The binder covered a mostly helical surface of a Clostridia protein with a ribosomal protein eL8/eL30/eS12/Gadd45 domain. This surface combined basic side chains, two aromatic rings and part of the C-terminal tail.

Target: MNKKAYSMISLANKAGKLVSGEDAVRNSIRSGKVKLAIVAEDASDNTKKRFINSAAFYNTAIMTWGLKEELGSCIGKNERSVLGITDDNFSKSLEEKLELEGINKEKPGGDLLE

Starting binder, a 90-residue minibinder: MKEEVREKAREIYQKYKNLPGKEFAEKYVKEVAKVMEKEYGKVSELAGDLYDLLVDVVSEEYKKEGRPDAYPSDEQVKVIIELVKEIKSR

A model of the two together, with the target as the first chain:
């Protein structure tokens, strides 16, 4: 059940440890503030590629998980294709939860160029 | 990023756009990096700006060309990342 992961994201947002939206997350990845990025499963392929590769360039962990509508609603906003957790502890906790559910961190160029 | 630099990057894209992905990316990165070095100096300190410019220009040009996947190919972006990281380390 994915309720806990969405609740962890909601808590990170209430604590002021989350950025959301493509421009804000891109800029925060570039500046090193994002410790874990989440890109929605139903985001467009271009959006997924853009953020996965940007995260690879800036050495930022990124996972593909969640749905745009649910990611937005858990932080009190409209659909969100991408979020950035800016705190190490929230990021590690969420990452561990998602890894227990079989979600892995993304690699540059996706899994096509391993 | 100055518009003159973006326009030169577009010209470099056009010059090489018909090359295979790896060869395109190698020439494109090399020449755009030279433009940025000339304009701003120390391109190694502007690697993030270079990376963003390289990807954004290809995406913009692909969109103008009507491509449904307006983003660089996997091979292009992998080479872009590798080369720009190498530039950053200088």
């Amino acid at each position: 059940m994915n309720k806990k992961a969405y609740s962890m994201i909601s808590l990170a947002n209430k604590a002021g440890k989350l950025v959301s939206g493509e421009d804000a997350v891109r800029n925060s990845i570039r500046s090193g503030k994002v410790k874990l990025a989440i890109v929605a499963e139903d985001a467009s392929d271009n959006t997924k590629k853009r953020f996965i590769n940007s995260a690879a360039f800036y050495n930022t962990a990124i996972m593909t998980w969640g749905l745009k509508e649910e990611l937005g609603s858990c932080i009190g906003k409209n659909e969100r294709s991408v979020l950035g957790i800016t705190d190490d502890n929230f990021s590690k906790s969420l990452e561990e939860k998602l890894e227990l559910e079989g979600i892995n961190k993304e690699k540059p160029g996706g899994d096509l160029l391993e | 990023m100055k518009e003159e630099v973006r326009e030169k990057a577009r010209e470099i894209y056009q010059k090489y756009k018909n090359l295979p992905g790896k060869e395109f990316a190698e020439k494109y990165v090399k020449e755009v990096a030279k433009v940025m070095e000339k304009e701003y100096g120390k391109v190694s300190e502007l690697a993030g700006d270079l990376y963003d410019l390289l990807v954004d220009v290809v995406s913009e040009e692909y969109k103008k060309e009507g491509r449904p996947d307006a983003y660089p190919s996997d091979e292009q972006v992998k080479v872009i990342i590798e080369l720009v990281k190498e530039i950053k380390s200088r």

On binder helix 3, D49, D52 and D56 faced target R26 and R30, while G48 and Y51 met target Y58 and F57. The binder's loop residue Y71 lay against target K49, R50 and N53, and helix 4 reached target N53, F57 and L113. Every structure and effect on binding was computed, and none was measured. Each mutant was made from the incumbent, the best design up to that point.

## Mutant 1

Carrying Y51->K + D69->P, the binder was predicted to be severely impaired relative to the starting design. It had no reliable pose. Y51 had rested on target F57, whereas loop residue D69 only grazed target N46. Lysine removed an aromatic partner and proline may have constrained the loop.

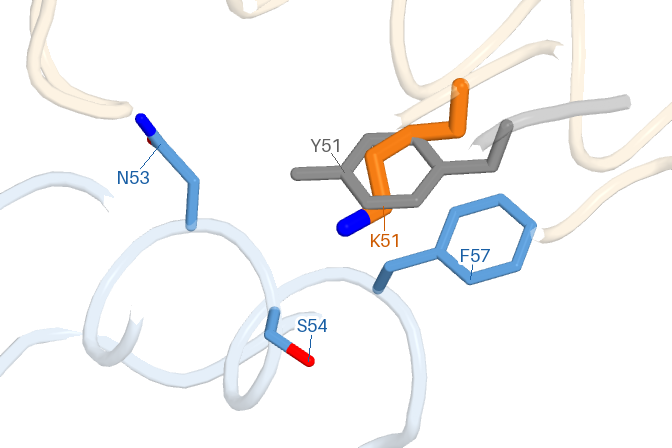
Y51->K is shown near target N53, S54 and F57, with the old side chain gray, the new one orange and target residues blue. Here and below, any dashes link polar atoms that lie close in one sampled model; the text follows the consensus of the predictions, so the two can differ.

## Mutant 2

Y51->R + D52->L + K78->Y likely made the binder far looser than the incumbent. No dependable placement emerged. The mutations removed the ring against target F57, the acid bridging target R26 and R30, and helix 4's lysine against target L113.

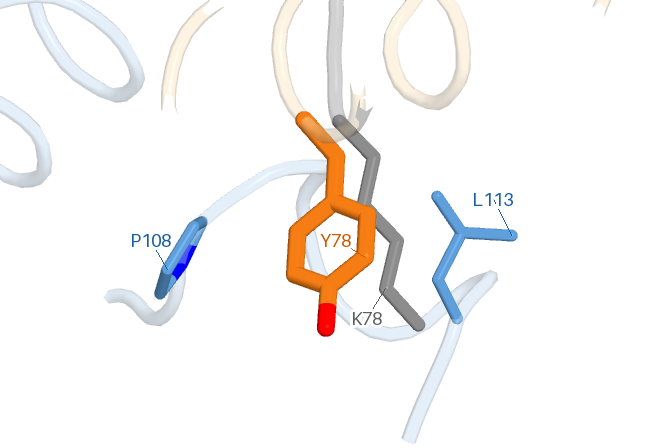
K78->Y is shown near target P108 and L113, with the mutant laid onto the earlier pose.

## Mutant 3

Once Y51->V + P68->Q + Y71->D was introduced, the modelled interaction weakened sharply. The pose became uncertain. P68 had made no steady contact, so the likelier cause was losing two rings, one against target F57 and one against target K49 and R50.

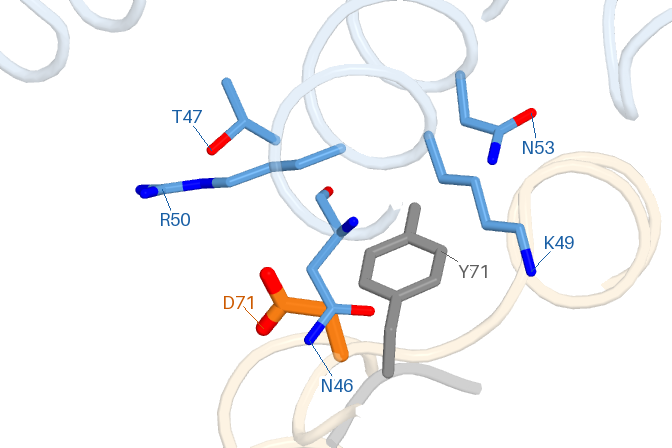
Y71->D is shown near target N46, K49, R50 and N53, with the mutant overlaid on the earlier pose.

## Mutant 4

In the Y51->L + D56->K mutant, predicted binding was much weaker than in the incumbent. Leucine still touched target F57, but the salt bridge from position 56 to target R26 vanished, as did the G48 backbone hydrogen bond to target Y58. Lysine plausibly suited this basic patch poorly.

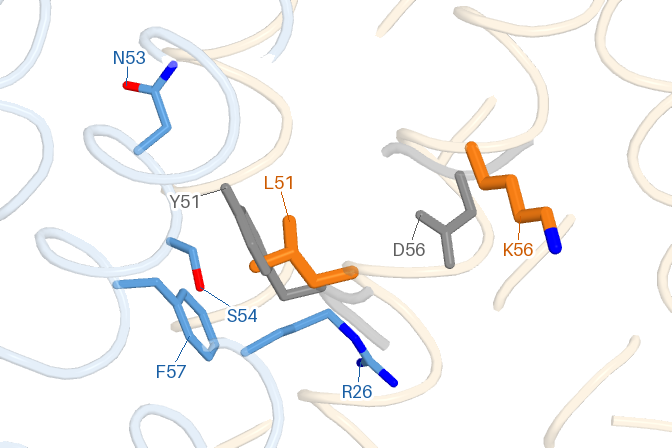
Y51->L + D56->K is shown with target R26, N53, S54 and F57.

## Mutant 5

D52->E + V84->A + K85->M boosted predicted binding, and this mutant became the incumbent. D52 had formed salt bridges with both target arginines, R26 and R30. The longer E52 kept the R26 bridge, lay against R30 and added a hydrogen bond to target Y58.

On helix 4, A84 and M85 both stayed against target F57, although the hydrogen bonds from K85 to the target's A56 backbone and N59 were lost. Glutamate's reach and methionine's nonpolar chain may each have helped.

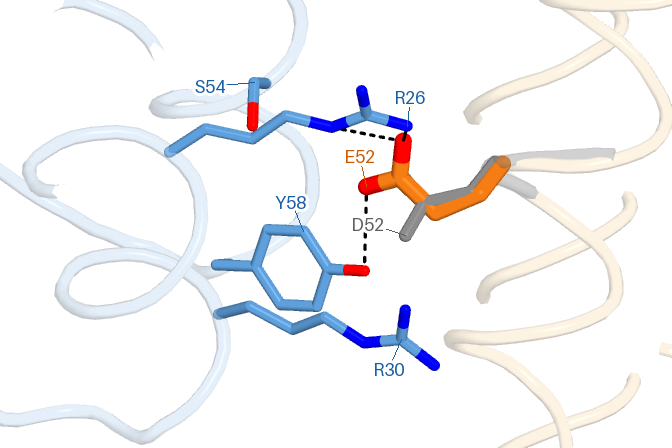
D52->E is shown with target R26, R30, S54 and Y58.

## Mutant 6

With V55->E + D69->T, the binder was greatly impaired in predicted binding. V55 on helix 3 had lacked a steady contact, and E55 gained salt bridges to target R26 and R50. In this incumbent, D69 had a salt bridge to target K49 and a backbone hydrogen bond to target N46, but T69 only brushed N46. Either the loop contacts mattered more, or the new charge carried a cost the contacts did not reveal.

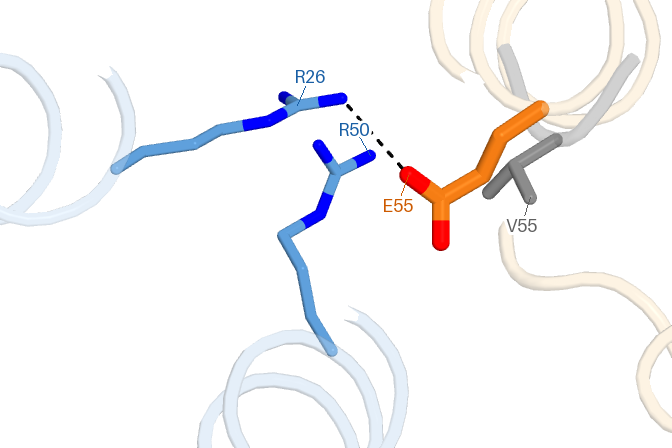
V55->E is shown with target R26 and R50.

## Mutant 7

Y51->E + E52->H likely left the binder much looser than the incumbent. Its position was unresolved. Y51 had covered target S54 and F57, a role ill suited to a carboxylate, while histidine, being mostly neutral, was a poor substitute for the acid beside target R26.

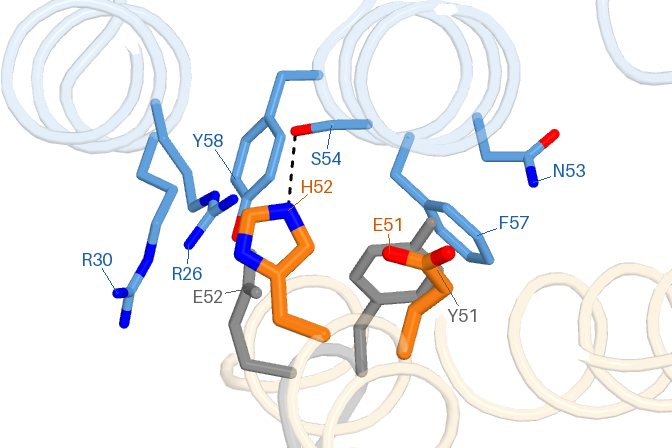
Y51->E + E52->H is shown with target R26, R30, N53, S54, F57 and Y58.

## Mutant 8

After D49->S + D74->E, the computed interaction weakened. Serine reduced the salt bridge with target R30 to a hydrogen bond, and position 74 on helix 4 lost its marginal touch on target K49. The missing charge pair seemed the likelier cause.

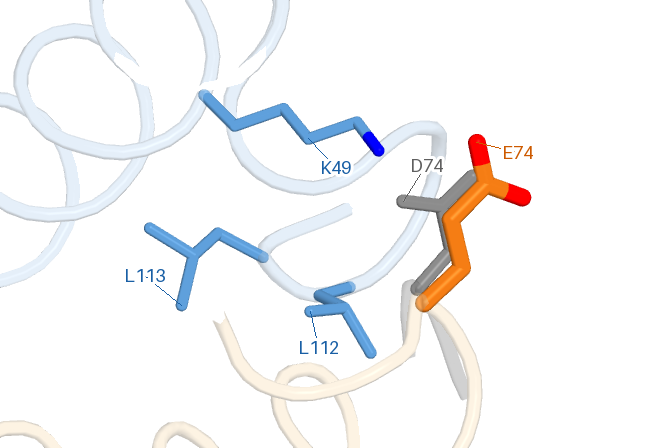
D74->E is shown near target K49, L112 and L113.

## Mutant 9

In the G48->L + E52->Y + D74->L mutant, modelled binding was far weaker than in the incumbent. No credible pose remained. G48 and E52 had both hydrogen-bonded to target Y58, and bulky replacements may have crowded it. Tyrosine also removed the charge facing target R26, while D74 had contributed little contact.

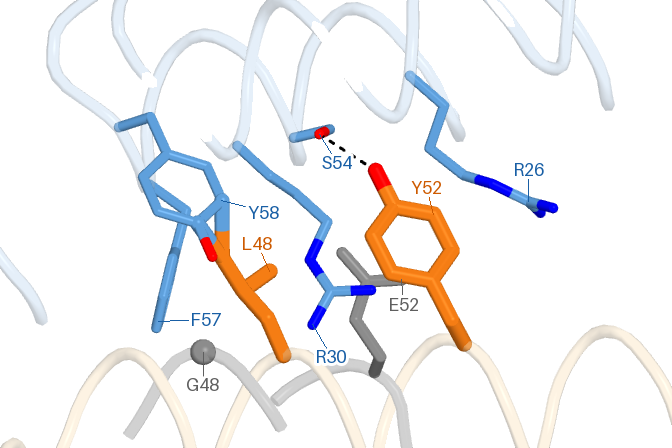
G48->L + E52->Y is shown with target R26, R30, S54, F57 and Y58.

## Mutant 10

E52->D + E75->D + I81->V reduced predicted binding. D52 bridged target R30 instead of R26 and kept the Y58 hydrogen bond. Position 75 had no steady contact either way. The smaller V81 traded target N53 for L113, which M85 also reached, and V77 lost N53. Helix 4 may thus have shifted to a poorer fit.

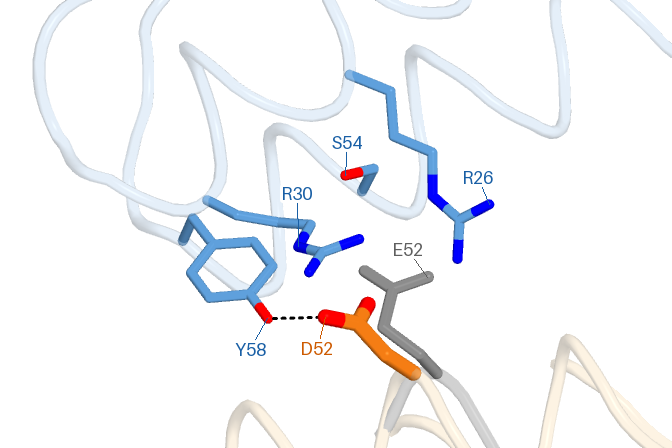
E52->D is shown with target R26, R30, S54 and Y58.

## Mutant 11

Carrying G48->L + D49->W, the binder was predicted to bind far worse than the incumbent. It could not be placed reliably. Tryptophan removed the acid paired with target R30, and leucine may have obstructed the backbone's close approach to target Y58.

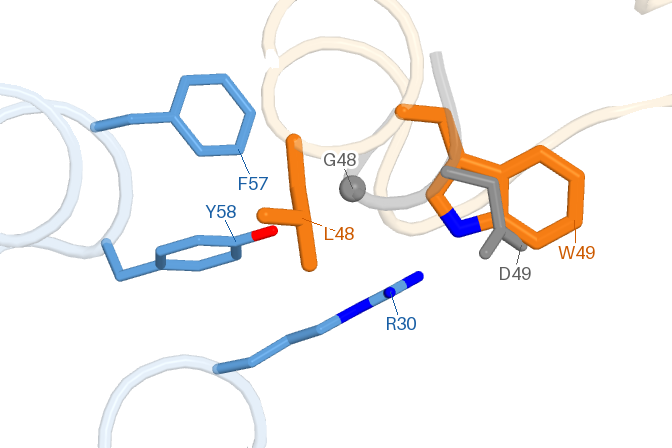
G48->L + D49->W is shown near target R30, F57 and Y58, with the mutant laid onto the earlier pose.

## Mutant 12

V77->I + E82->L likely made the binder tighter, and both mutations were carried forward. I77 kept the contact with target N53 using a slightly larger side chain. E82 had lacked a steady partner, whereas L82 met target L112. The gain plausibly came from extra nonpolar packing along helix 4.

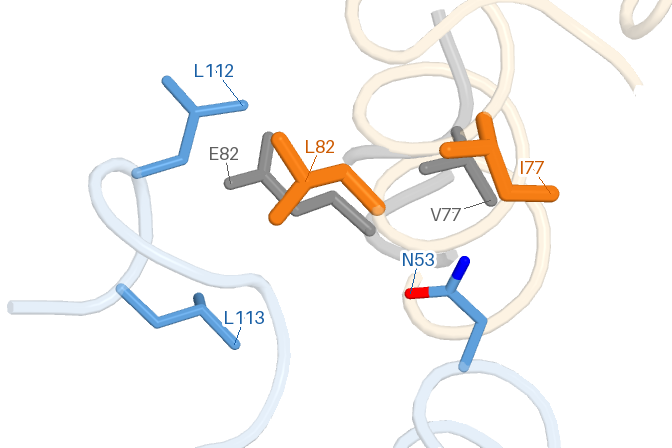
V77->I + E82->L is shown with target N53, L112 and L113.

## Mutant 13

Once Y71->F + K78->L was introduced, the predicted interaction strengthened, giving a new incumbent. F71 gave up tyrosine's hydrogen bond to target N53 but lay against K49, R50 and N53, so the hydroxyl appeared dispensable. K78 had touched only target L112 in the previous incumbent, while L78 nestled among target P108, G109, L112 and L113, a largely nonpolar stretch suited to leucine.

Nearby, D69 took over the salt bridge to target K49 from D74, which now met target G109. The A70 backbone gained a hydrogen bond to target N46.

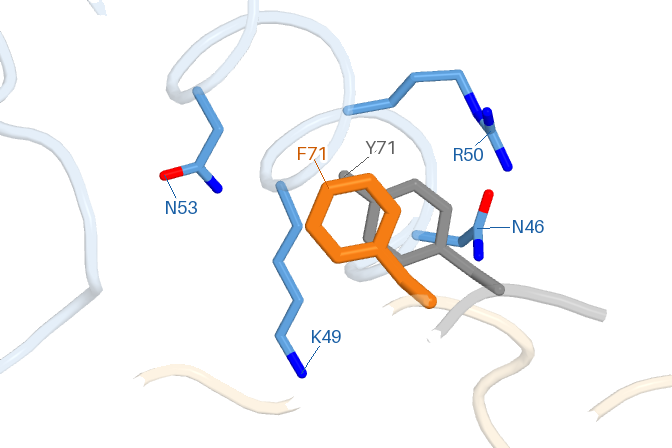
Y71->F is shown with target N46, K49, R50 and N53.

## Mutant 14

In the D56->Y + L78->W mutant, computed binding fell far below the incumbent's. The pose was unreliable. Tyrosine removed a salt bridge to target R26, and tryptophan may have been too large for leucine's place against the target's tail.

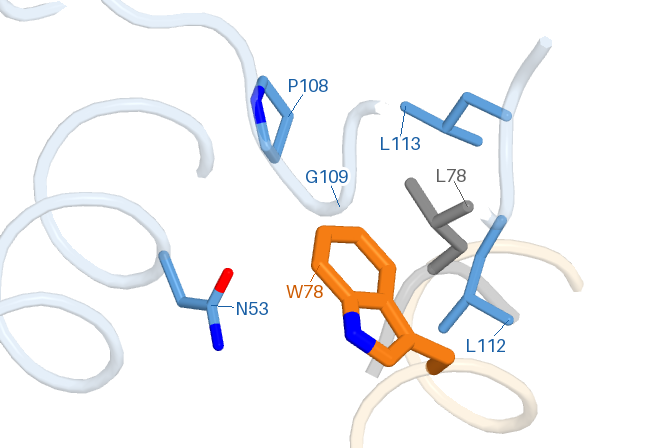
L78->W is shown near target N53, P108, G109, L112 and L113.

## Mutant 15

E52->H + F71->S + D74->L drastically reduced predicted binding. No convincing complex formed in the model. The mutations took away the acid at target R26, the ring across target K49, R50 and N53, and the aspartate against target G109 and L112, so no single loss could be blamed.

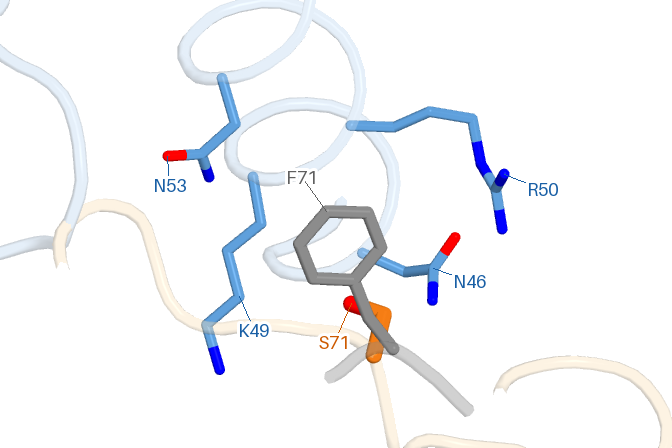
F71->S is shown near target N46, K49, R50 and N53, with the mutant overlaid on the earlier pose.

## Mutant 16

With E52->D + I77->F, the binder was heavily impaired in modelled binding. It lacked a trustworthy pose. Aspartate had been compatible with a defined complex earlier, which pointed toward phenylalanine crowding the space I77 had filled against target N53, although the surrounding sequence had also changed.

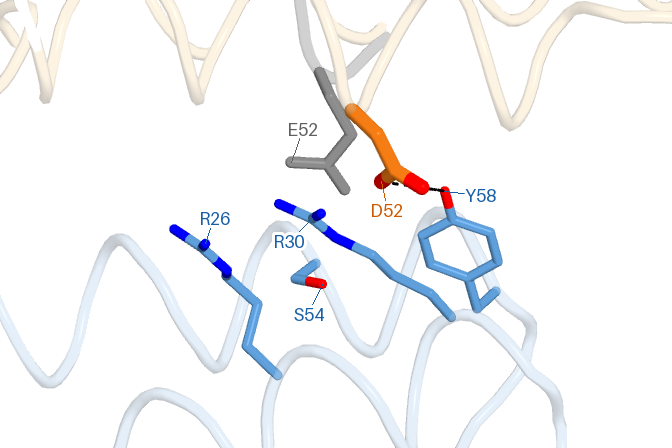
E52->D is shown with target R26, R30, S54 and Y58.

## Mutant 17

E52->N + A70->I likely made the binder much looser than the incumbent. The shorter, neutral N52 only skimmed target R26, R30 and Y58, losing the salt bridge and hydrogen bond. In the loop, I70 leaned on target N46 in place of the A70 backbone hydrogen bond. Both regions had lost polar anchors, which probably explained the drop.

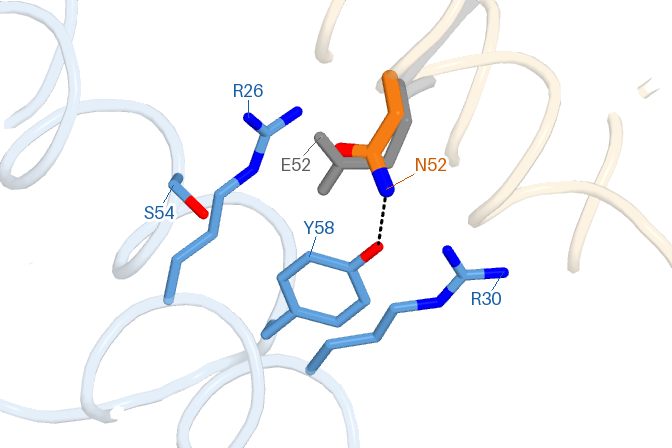
E52->N is shown with target R26, R30, S54 and Y58.

## The final design

Mutant 13 was the best overall, with a confidently modelled interface and far better predicted binding than the start. It carried D52->E + Y71->F + V77->I + K78->L + E82->L + V84->A + K85->M.

Final binder: MKEEVREKAREIYQKYKNLPGKEFAEKYVKEVAKVMEKEYGKVSELAGDLYELLVDVVSEEYKKEGRPDAFPSDEQILVIILLAMEIKSR

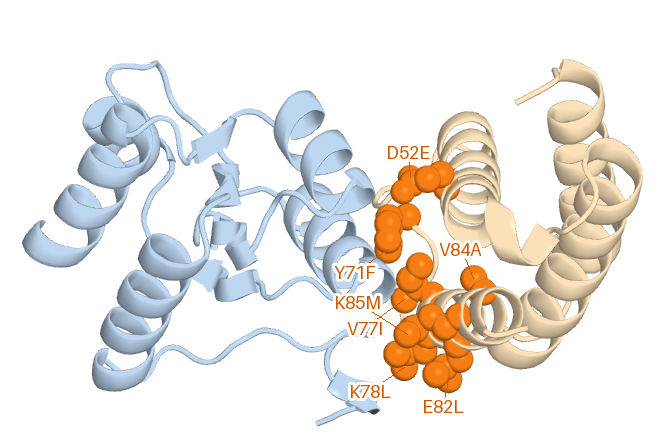
The final complex is shown with the target pale blue, the binder pale orange and the mutated side chains as orange spheres.

## What the target wanted

Because mutations always came in groups, the preferences at single positions remained inferences. On binder helix 3, the predictions favored acids at 49, 52 and 56 facing target R26 and R30, with glutamate at 52 also reaching target Y58. They favored glycine at 48, whose backbone met Y58, and tyrosine at 51 against target S54 and F57. In the binder's loop, they favored aspartate at 69 for target K49, alanine at 70 beside target N46, and an aromatic ring at 71.

Along helix 4, the predictions favored moderately sized nonpolar side chains: I77 and I81 against target N53, L78 against the tail, and M85, with the small A84, against target F57. L82 was retained, but its contact with target L112 did not persist in the final model.

The predictions disfavored combinations that neutralized or reversed the helix 3 acids, removed the ring at 51 or 71, enlarged position 48, or put large aromatics at 77 or 78. New salt bridges alone did not ensure better predicted binding.